A glutamate on a helix of the target, a conserved protein from Lactobacillus crispatus, takes hydrogen bonds from both the backbone and a tyrosine of the starting nanobody. The site around it is made of helical surface, a strand and the target's N-terminus. All structures and binding outcomes here come from computation, and none has been measured.

Target sequence: MYKIVFYQDKNGRREVEEYLKRISSSKQLNDKRVAGKLCYQLELLELLGPQIEYPQARFLRGLKYPIWELRPLPERVFFIAWQKDNFVLLSHYTKDQNKTDIKQLNHAIRLADDWFERFGK

Starting nanobody: QVQLVESGGGLVQPGGSLRLSCAASGFTFSEYGMYWVRQPPGKGLEWVSGIFASGSIKIYADSVEGRFTIIRDNDKKMVYLQMTSLKTEDTAVYYCAKGGGFVSEGGGDYEGQGTQVTVSS

Structure prediction before any mutation:
Amino acid sequence: MYKIVFYQDKNGRREVEEYLKRISSSKQLNDKRVAGKLCYQLELLELLGPQIEYPQARFLRGLKYPIWELRPLPERVFFIAWQKDNFVLLSHYTKDQNKTDIKQLNHAIRLADDWFERFGK
Amino acid sequence: QVQLVESGGGLVQPGGSLRLSCAASGFTFSEYGMYWVRQPPGKGLEWVSGIFASGSIKIYADSVEGRFTIIRDNDKKMVYLQMTSLKTEDTAVYYCAKGGGFVSEGGGDYEGQGTQVTVSS
Repeated sequence: MYKIVFYQDKNGRREVEEYLKRISSSKQLNDKRVAGKLCYQLELLELLGPQIEYPQARFLRGLKYPIWELRPLPERVFFIAWQKDNFVLLSHYTKDQNKTDIKQLNHAIRLADDWFERFGK
Repeated sequence: QVQLVESGGGLVQPGGSLRLSCAASGFTFSEYGMYWVRQPPGKGLEWVSGIFASGSIKIYADSVEGRFTIIRDNDKKMVYLQMTSLKTEDTAVYYCAKGGGFVSEGGGDYEGQGTQVTVSS
């Protein structure tokens, strides 16, 4: 099995873990649906690793790092492979129709930079 | 057929401890995440905690974090909820639930009658 790691910044913030906790505890139906999808996709990532398939996850091309996204629609969760059999969950966002994701991708890249700088590739 | 049997509930004073058990059968236990949900008197289901298939990730509702510990034993097909520092607001029927078919209306796939926890002076 592969290991899921939550990115943690220098202040101890764990954006994706805090998000998953929040939506799992939410009384809002949309949050409950996303929580279910995200948990299912994380279980698949633990089991399948890089064999995880679209539409559950997608590889993003042309970036500084080999970044993937989980797709608990309408949310996205960016992650990277790290060392042997680890995946680091970096950040999440709600994709608006017709909105560019460049700010969200740049954020994920900055978090990957920070992770590799602190812990190595 | 999926079966989940909860036990270990009871009456306890505030500040007390209990350990809930969930015996699982009818599915490949080690491949699925497991969750605890609860239903307080006169209220709907409320998510409490989850543990991923590998046991490497444990997630807690804010209301129980630091007081409850979720544990799984894949060999015995058991999930536990170790509860400490219990409060009157923890009074509820507790259910375990199988992942992979997560919650459409605030509960998971649960099949048992649950186990009653009552925290009262």

Numbering is sequential along each chain and follows no antibody scheme. The glutamate is target E43, and its partners are binder G33 and Y35. Nearby, binder S54 and S56 hydrogen-bond to target E46, while binder D62 and E65 form salt bridges with target K21. Each candidate is made from the running best and compared with it.

## Candidate 1: G107S

G107S, in the binder's CDR3, is predicted to be harmless, though it brings no gain. Neither glycine nor serine keeps a steady contact with the target, so the added hydroxyl seems to have no partner there. The starting design remains the running best.

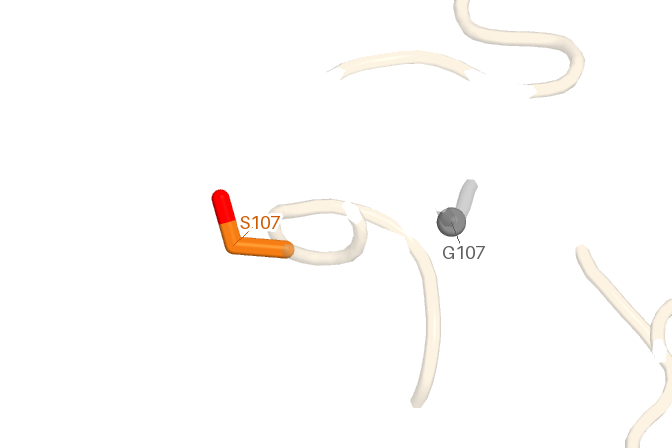
G107S, with the old binder laid onto the new pose, the old side chain gray and the new one orange; target residues are blue in close-ups, but none is near enough to appear here. Here and below, any dashes link polar atoms that lie close in one sampled model; the discussion ignores those that don't recur across predictions.

## Candidate 2: G33D

With G33D in CDR1, the modelled interface deteriorates. The glycine backbone hydrogen-bonds to target E43, whereas the aspartate variant cannot be placed on the target with confidence. Crowding and repulsion between two carboxylates are both plausible causes. Glycine stays.

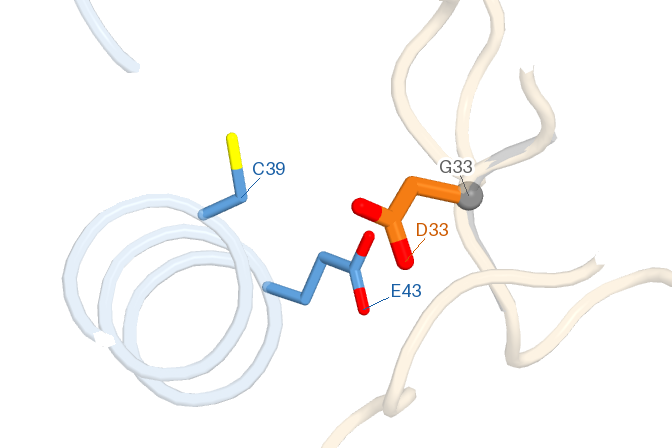
G33D beside target C39 and E43, with the variant laid onto the earlier design's pose.

## Candidate 3: E31N/A53N

The double replacement E31N/A53N, spanning CDR1 and CDR2, is superior by the score. Binder E31 has no lasting contact, but N31 rests against target L47. Binder A53 only grazes target M1 and E46, while N53 packs against both and against E43. It also hydrogen-bonds to the backbone of target E43 and, through its own backbone, to E46.

Elsewhere, binder G100 gains a backbone hydrogen bond to target E43, and binder F52 loses its contact with target E46. Neutral amides plausibly suit this acidic patch, although this candidate cannot divide the credit between them. Both are carried forward.

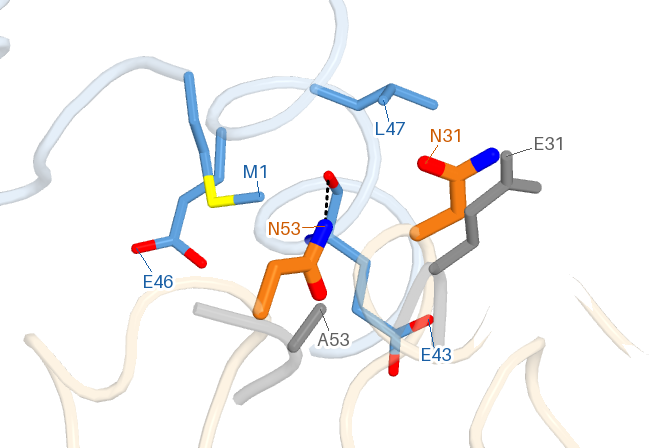
E31N/A53N with target M1, E43, E46 and L47.

## Candidate 4: G99Y

G99Y, near the start of CDR3, is predicted to be very harmful. Glycine just brushes target E43, and with tyrosine no reliable pose emerges. There is probably too little room for an aromatic ring so near the helix. The replacement is dropped.

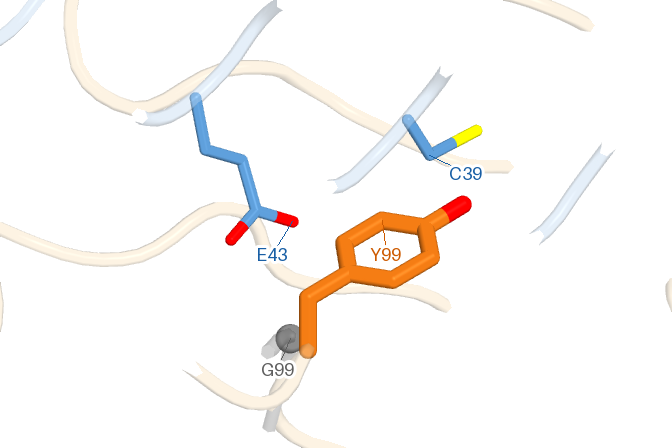
G99Y near target C39 and E43, with the variant laid onto the earlier design's pose.

## Candidate 5: S104E

Further along CDR3, S104E is inferior by the score. Serine lightly touches target K32, but glutamate forms no salt bridge with that lysine and finds no other steady partner. Binder N53 also loses its hydrogen bond to the target E43 backbone, and binder S54 its packing against target M1. The cost may therefore be indirect, and serine is retained.

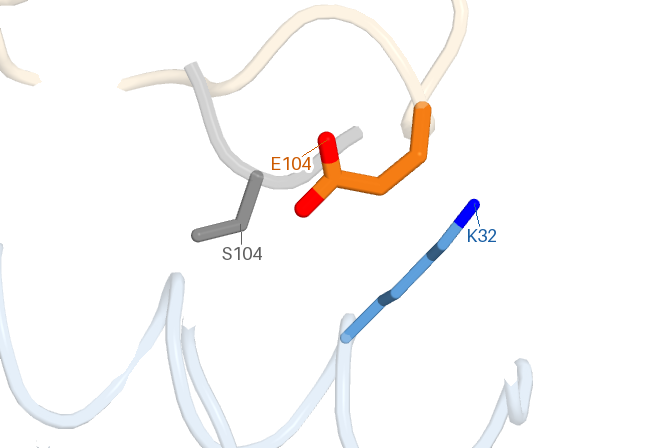
S104E and target K32, with the old binder laid onto the new pose.

## Candidate 6: I57Y

The modelled interface holds about level with I57Y in CDR2. Isoleucine lies against target I4 and F6. Tyrosine keeps F6 and trades I4 for packing and a hydrogen bond with target E17, while binder F52 loses touch with target C39. The polar gain appears to offset the lost nonpolar contact, and the running best keeps isoleucine.

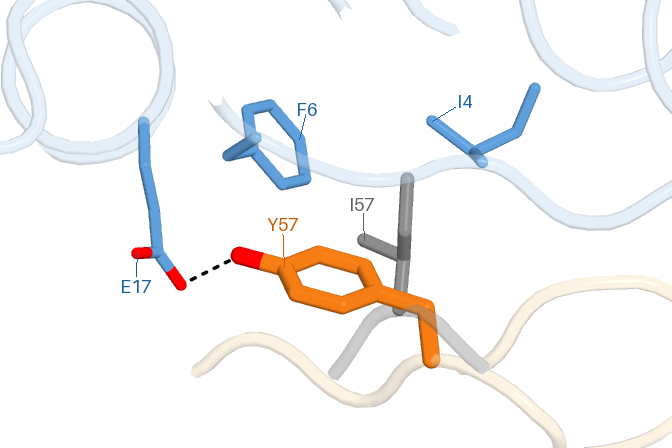
I57Y with target I4, F6 and E17.

## Candidate 7: G33D

G33D, now made in the design carrying N31 and N53, is far inferior by the score. In this background the glycine only skims target E43, yet aspartate again leaves the complex without a dependable pose. This suggests that the trouble is the added acidic side chain, whether or not there is a backbone hydrogen bond to lose. It is not kept.

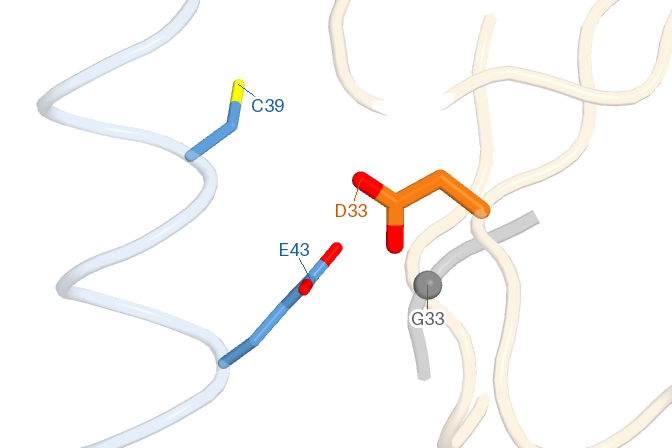
G33D with target C39 and E43.

## Candidate 8: Y32R

Y32R in CDR1 is about equal to the running best by the score. Tyrosine makes marginal contact with target E43, and arginine forms a salt bridge with it. Binder W47 and F102 gain contacts with target S25 and K32 respectively, while binder S54 loses its packing against target M1. Pairing charges means stripping water from them, which may help explain why the bridge brings no net benefit. Tyrosine stays.

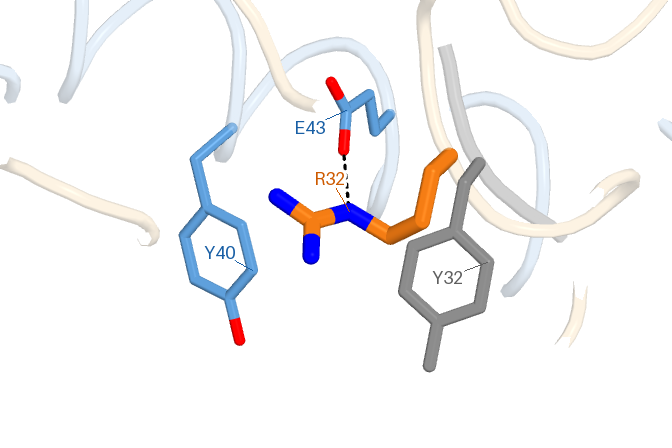
Y32R with target Y40 and E43.

## Candidate 9: S54R

The modelled interface deteriorates sharply with S54R in CDR2. Serine fits against target M1 and hydrogen-bonds to target E46, but the arginine variant has no trustworthy placement. Although its charge complements glutamate, arginine probably cannot reproduce the close fit of a small hydroxyl side chain. The running best is unchanged.

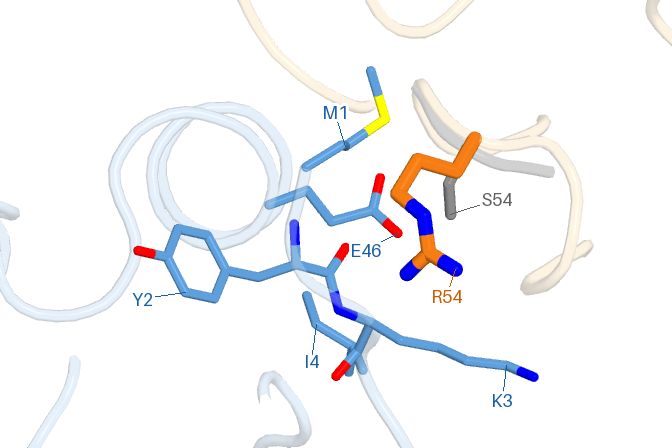
S54R among target M1, Y2, K3, I4 and E46, with the variant laid onto the earlier design's pose.

## Candidate 10: F52L

F52L, early in CDR2, is predicted to be very helpful. In the running best, phenylalanine sits against target C39 and L42, whereas leucine sits against L42 and E46. Binder W47 additionally reaches target S25, and binder I59 reaches target F6.

Leucine keeps the position hydrophobic while removing a broad, rigid ring. The gains at other positions suggest that this lets the nanobody settle more snugly on the target. L52 joins N31 and N53 in the running best.

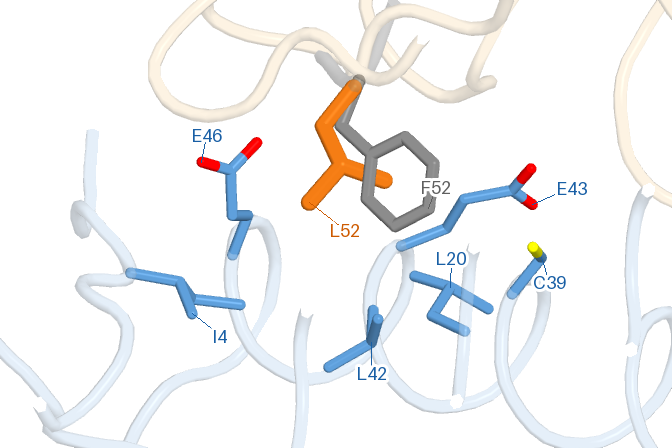
F52L with target I4, L20, C39, L42, E43 and E46.

## Candidate 11: G33S

By the score, G33S in CDR1 is far inferior. Serine preserves the backbone hydrogen bond to target E43 and adds both packing and another hydrogen bond to it. However, binder Y35 loses its own bond to E43 and its contact with target C39, and binder I59 parts from target F6.

Taken with the aspartate results, this suggests that even a small side chain here disturbs its neighbours. A residue can gain contacts while the design as a whole loses ground. Glycine is retained.

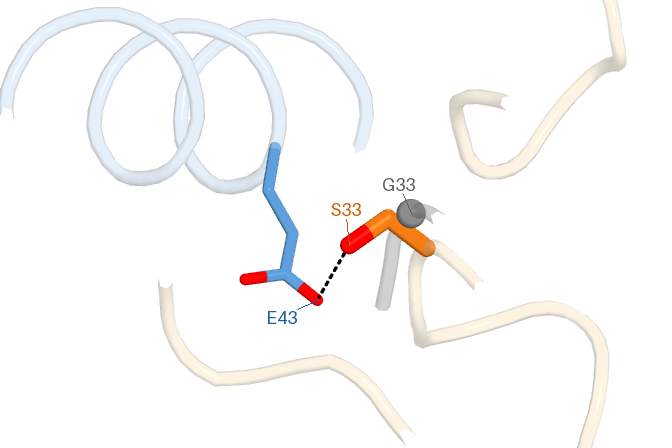
G33S with target E43.

## Candidate 12: N53A

Restoring the original CDR2 alanine with N53A is predicted to be very harmful. Alanine still touches target E43, but the position's hydrogen bonds to the E43 backbone and to target E46 disappear. Binder N31 loses target L47, and binder Y35 and the S54 backbone lose their bonds to target E43 and E46 respectively. A new contact between binder F102 and target A35 does not compensate.

This reversion isolates N53 as an important part of the earlier double replacement, and the asparagine stays.

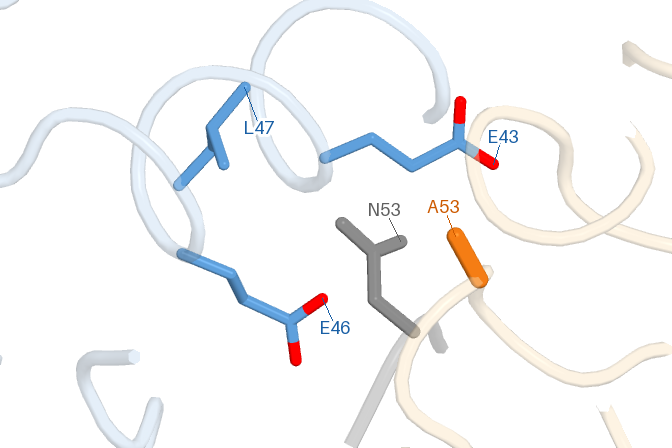
N53A with target E43, E46 and L47.

## Candidate 13: S56K

With S56K in CDR2, the modelled interface deteriorates badly. Serine links the target's strand and helix, lying against K3 and hydrogen-bonding to both the I4 backbone and E46. Lysine gives up all of this and puts a positive charge close to target K3. Binder I59 also loses target F6. Lost hydrogen bonds and charge repulsion probably act together, and the replacement is discarded.

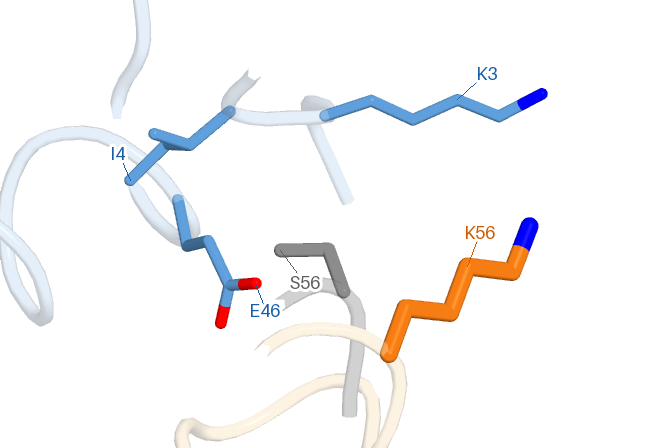
S56K with target K3, I4 and E46.

## Candidate 14: E105I

The modelled interface improves with E105I in CDR3. Glutamate has no consistent target partner, whereas isoleucine packs against target C39. A branched hydrocarbon suits the largely nonpolar cysteine side chain, and removing a negative charge near an acidic site may also help. I105 is carried forward.

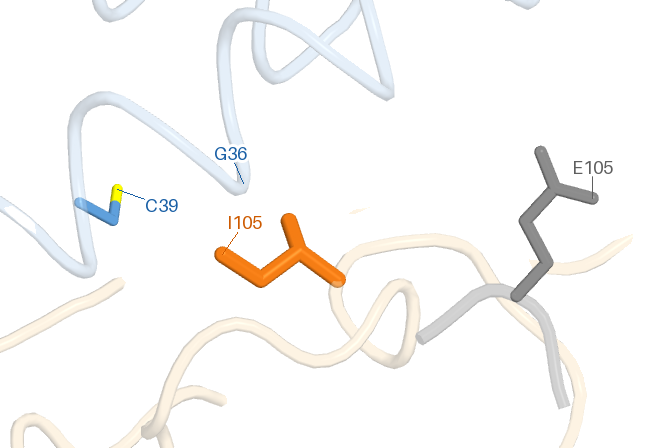
E105I near target G36 and C39, with the old binder laid onto the new pose.

## Candidate 15: S54P

S54P in CDR2 is greatly inferior by the score. In the running best, serine touches target M1 and bonds to target E46 through both side chain and backbone. The proline variant yields no pose that can be trusted. Like arginine, proline lacks the hydroxyl, and it also removes the backbone NH and restricts the loop's shape. Any of these could explain the loss, and serine stays.

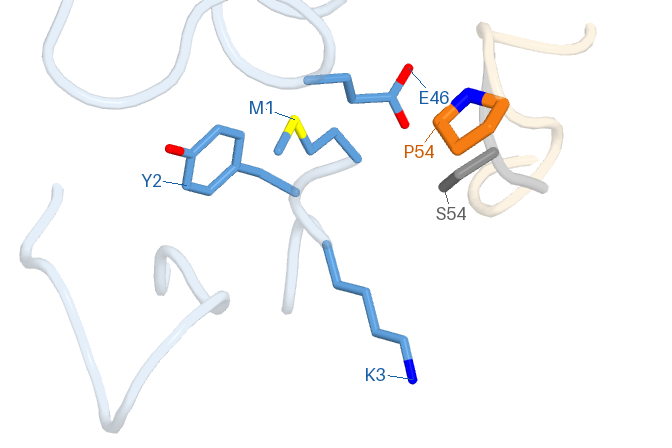
S54P with target M1, Y2, K3 and E46.

## Candidate 16: N31D

N31D in CDR1 is predicted to be harmful. Both side chains rest against target L47, so the contacts do not explain the difference. Because the two are so similar in shape, a reasonable inference is that negative charge is unwelcome near target E43 and E46. Asparagine is kept.

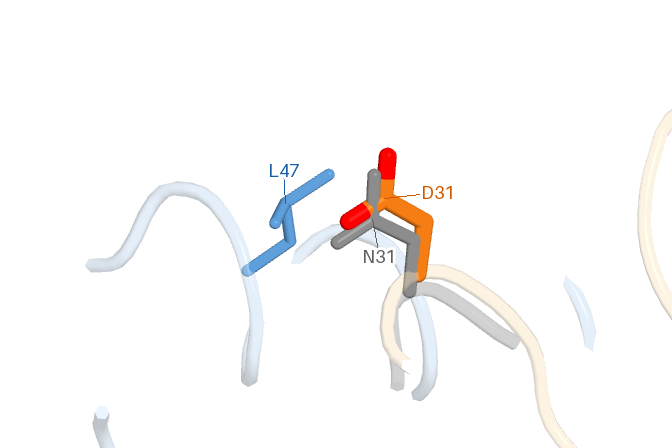
N31D with target L47.

## Candidate 17: N53A

When N53A is repeated with I105 present, the modelled interface again deteriorates steeply. Alanine keeps the contact with target M1 and the backbone hydrogen bond to target E46. It loses the packing against target E43 and the bond to that residue's backbone, and binder N31 comes away from target L47.

Both reversions forfeit the E43 backbone bond and the L47 contact, suggesting that the amide anchors CDR2 and helps position CDR1. N53 remains.

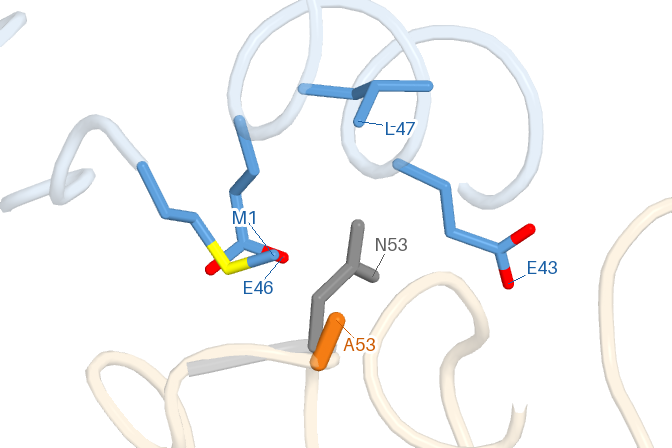
N53A with target M1, E43, E46 and L47.

## Candidate 18: I59V

I59V, on the strand leading out of CDR2, is inferior by the score. Isoleucine contacts target F6 and L20, while valine contacts F6 and K21. One carbon shorter, valine apparently cannot span the two hydrophobic residues, and the lysine seems a poorer packing partner. Isoleucine stays.

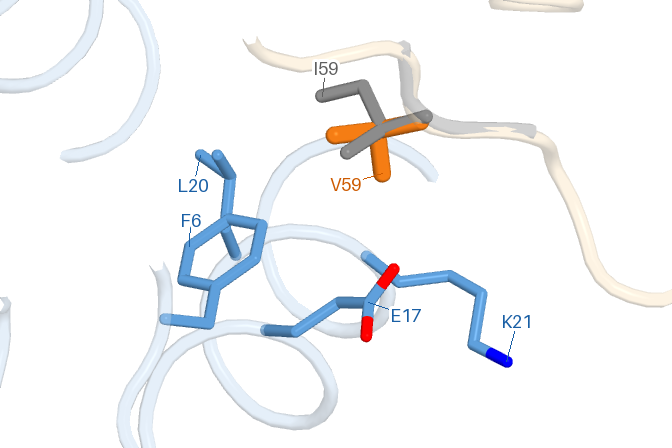
I59V with target F6, E17, L20 and K21.

## The final design

The overall best is candidate 14, which carries E31N/F52L/A53N/E105I. It is far superior to the starting nanobody by the score, and its interface is predicted with confidence.

Final sequence: QVQLVESGGGLVQPGGSLRLSCAASGFTFSNYGMYWVRQPPGKGLEWVSGILNSGSIKIYADSVEGRFTIIRDNDKKMVYLQMTSLKTEDTAVYYCAKGGGFVSIGGGDYEGQGTQVTVSS

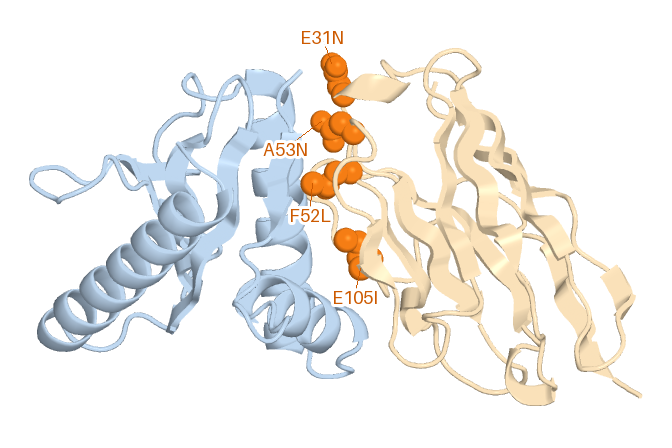
The whole final complex, with the target pale blue, the binder pale orange and the side chains of E31N/F52L/A53N/E105I as orange spheres.

## What this target wants

The predictions favor neutral hydrogen-bond donors around target E43 and E46. On the binder, that means asparagine at 53, serines at 54 and 56, and glycine at 33, with Y35 and the G100 backbone also bonding to target E43. At binder position 31, against target L47, asparagine is preferred to aspartate.

Around this polar centre, they favor aliphatic side chains of the proper size: binder L52 against target L42 and E46, binder I59 across target F6 and L20, and binder I105 against target C39. Binder position 57 accepts isoleucine or tyrosine. Binder W47, D62 and E65 complete the modelled interface around target K21, although no candidate tests them.

The predictions argue against adding a side chain at binder position 33, an aromatic ring at 52 or 99, or an acid at 31 or 104. They also disfavor shortening N53 or I59, arginine or proline at 54, and lysine at 56. Despite the target's two central glutamates, added positive charge gives no predicted gain at any position tried, so close fit and well-placed hydrogen bonds appear to matter more than opposite charge.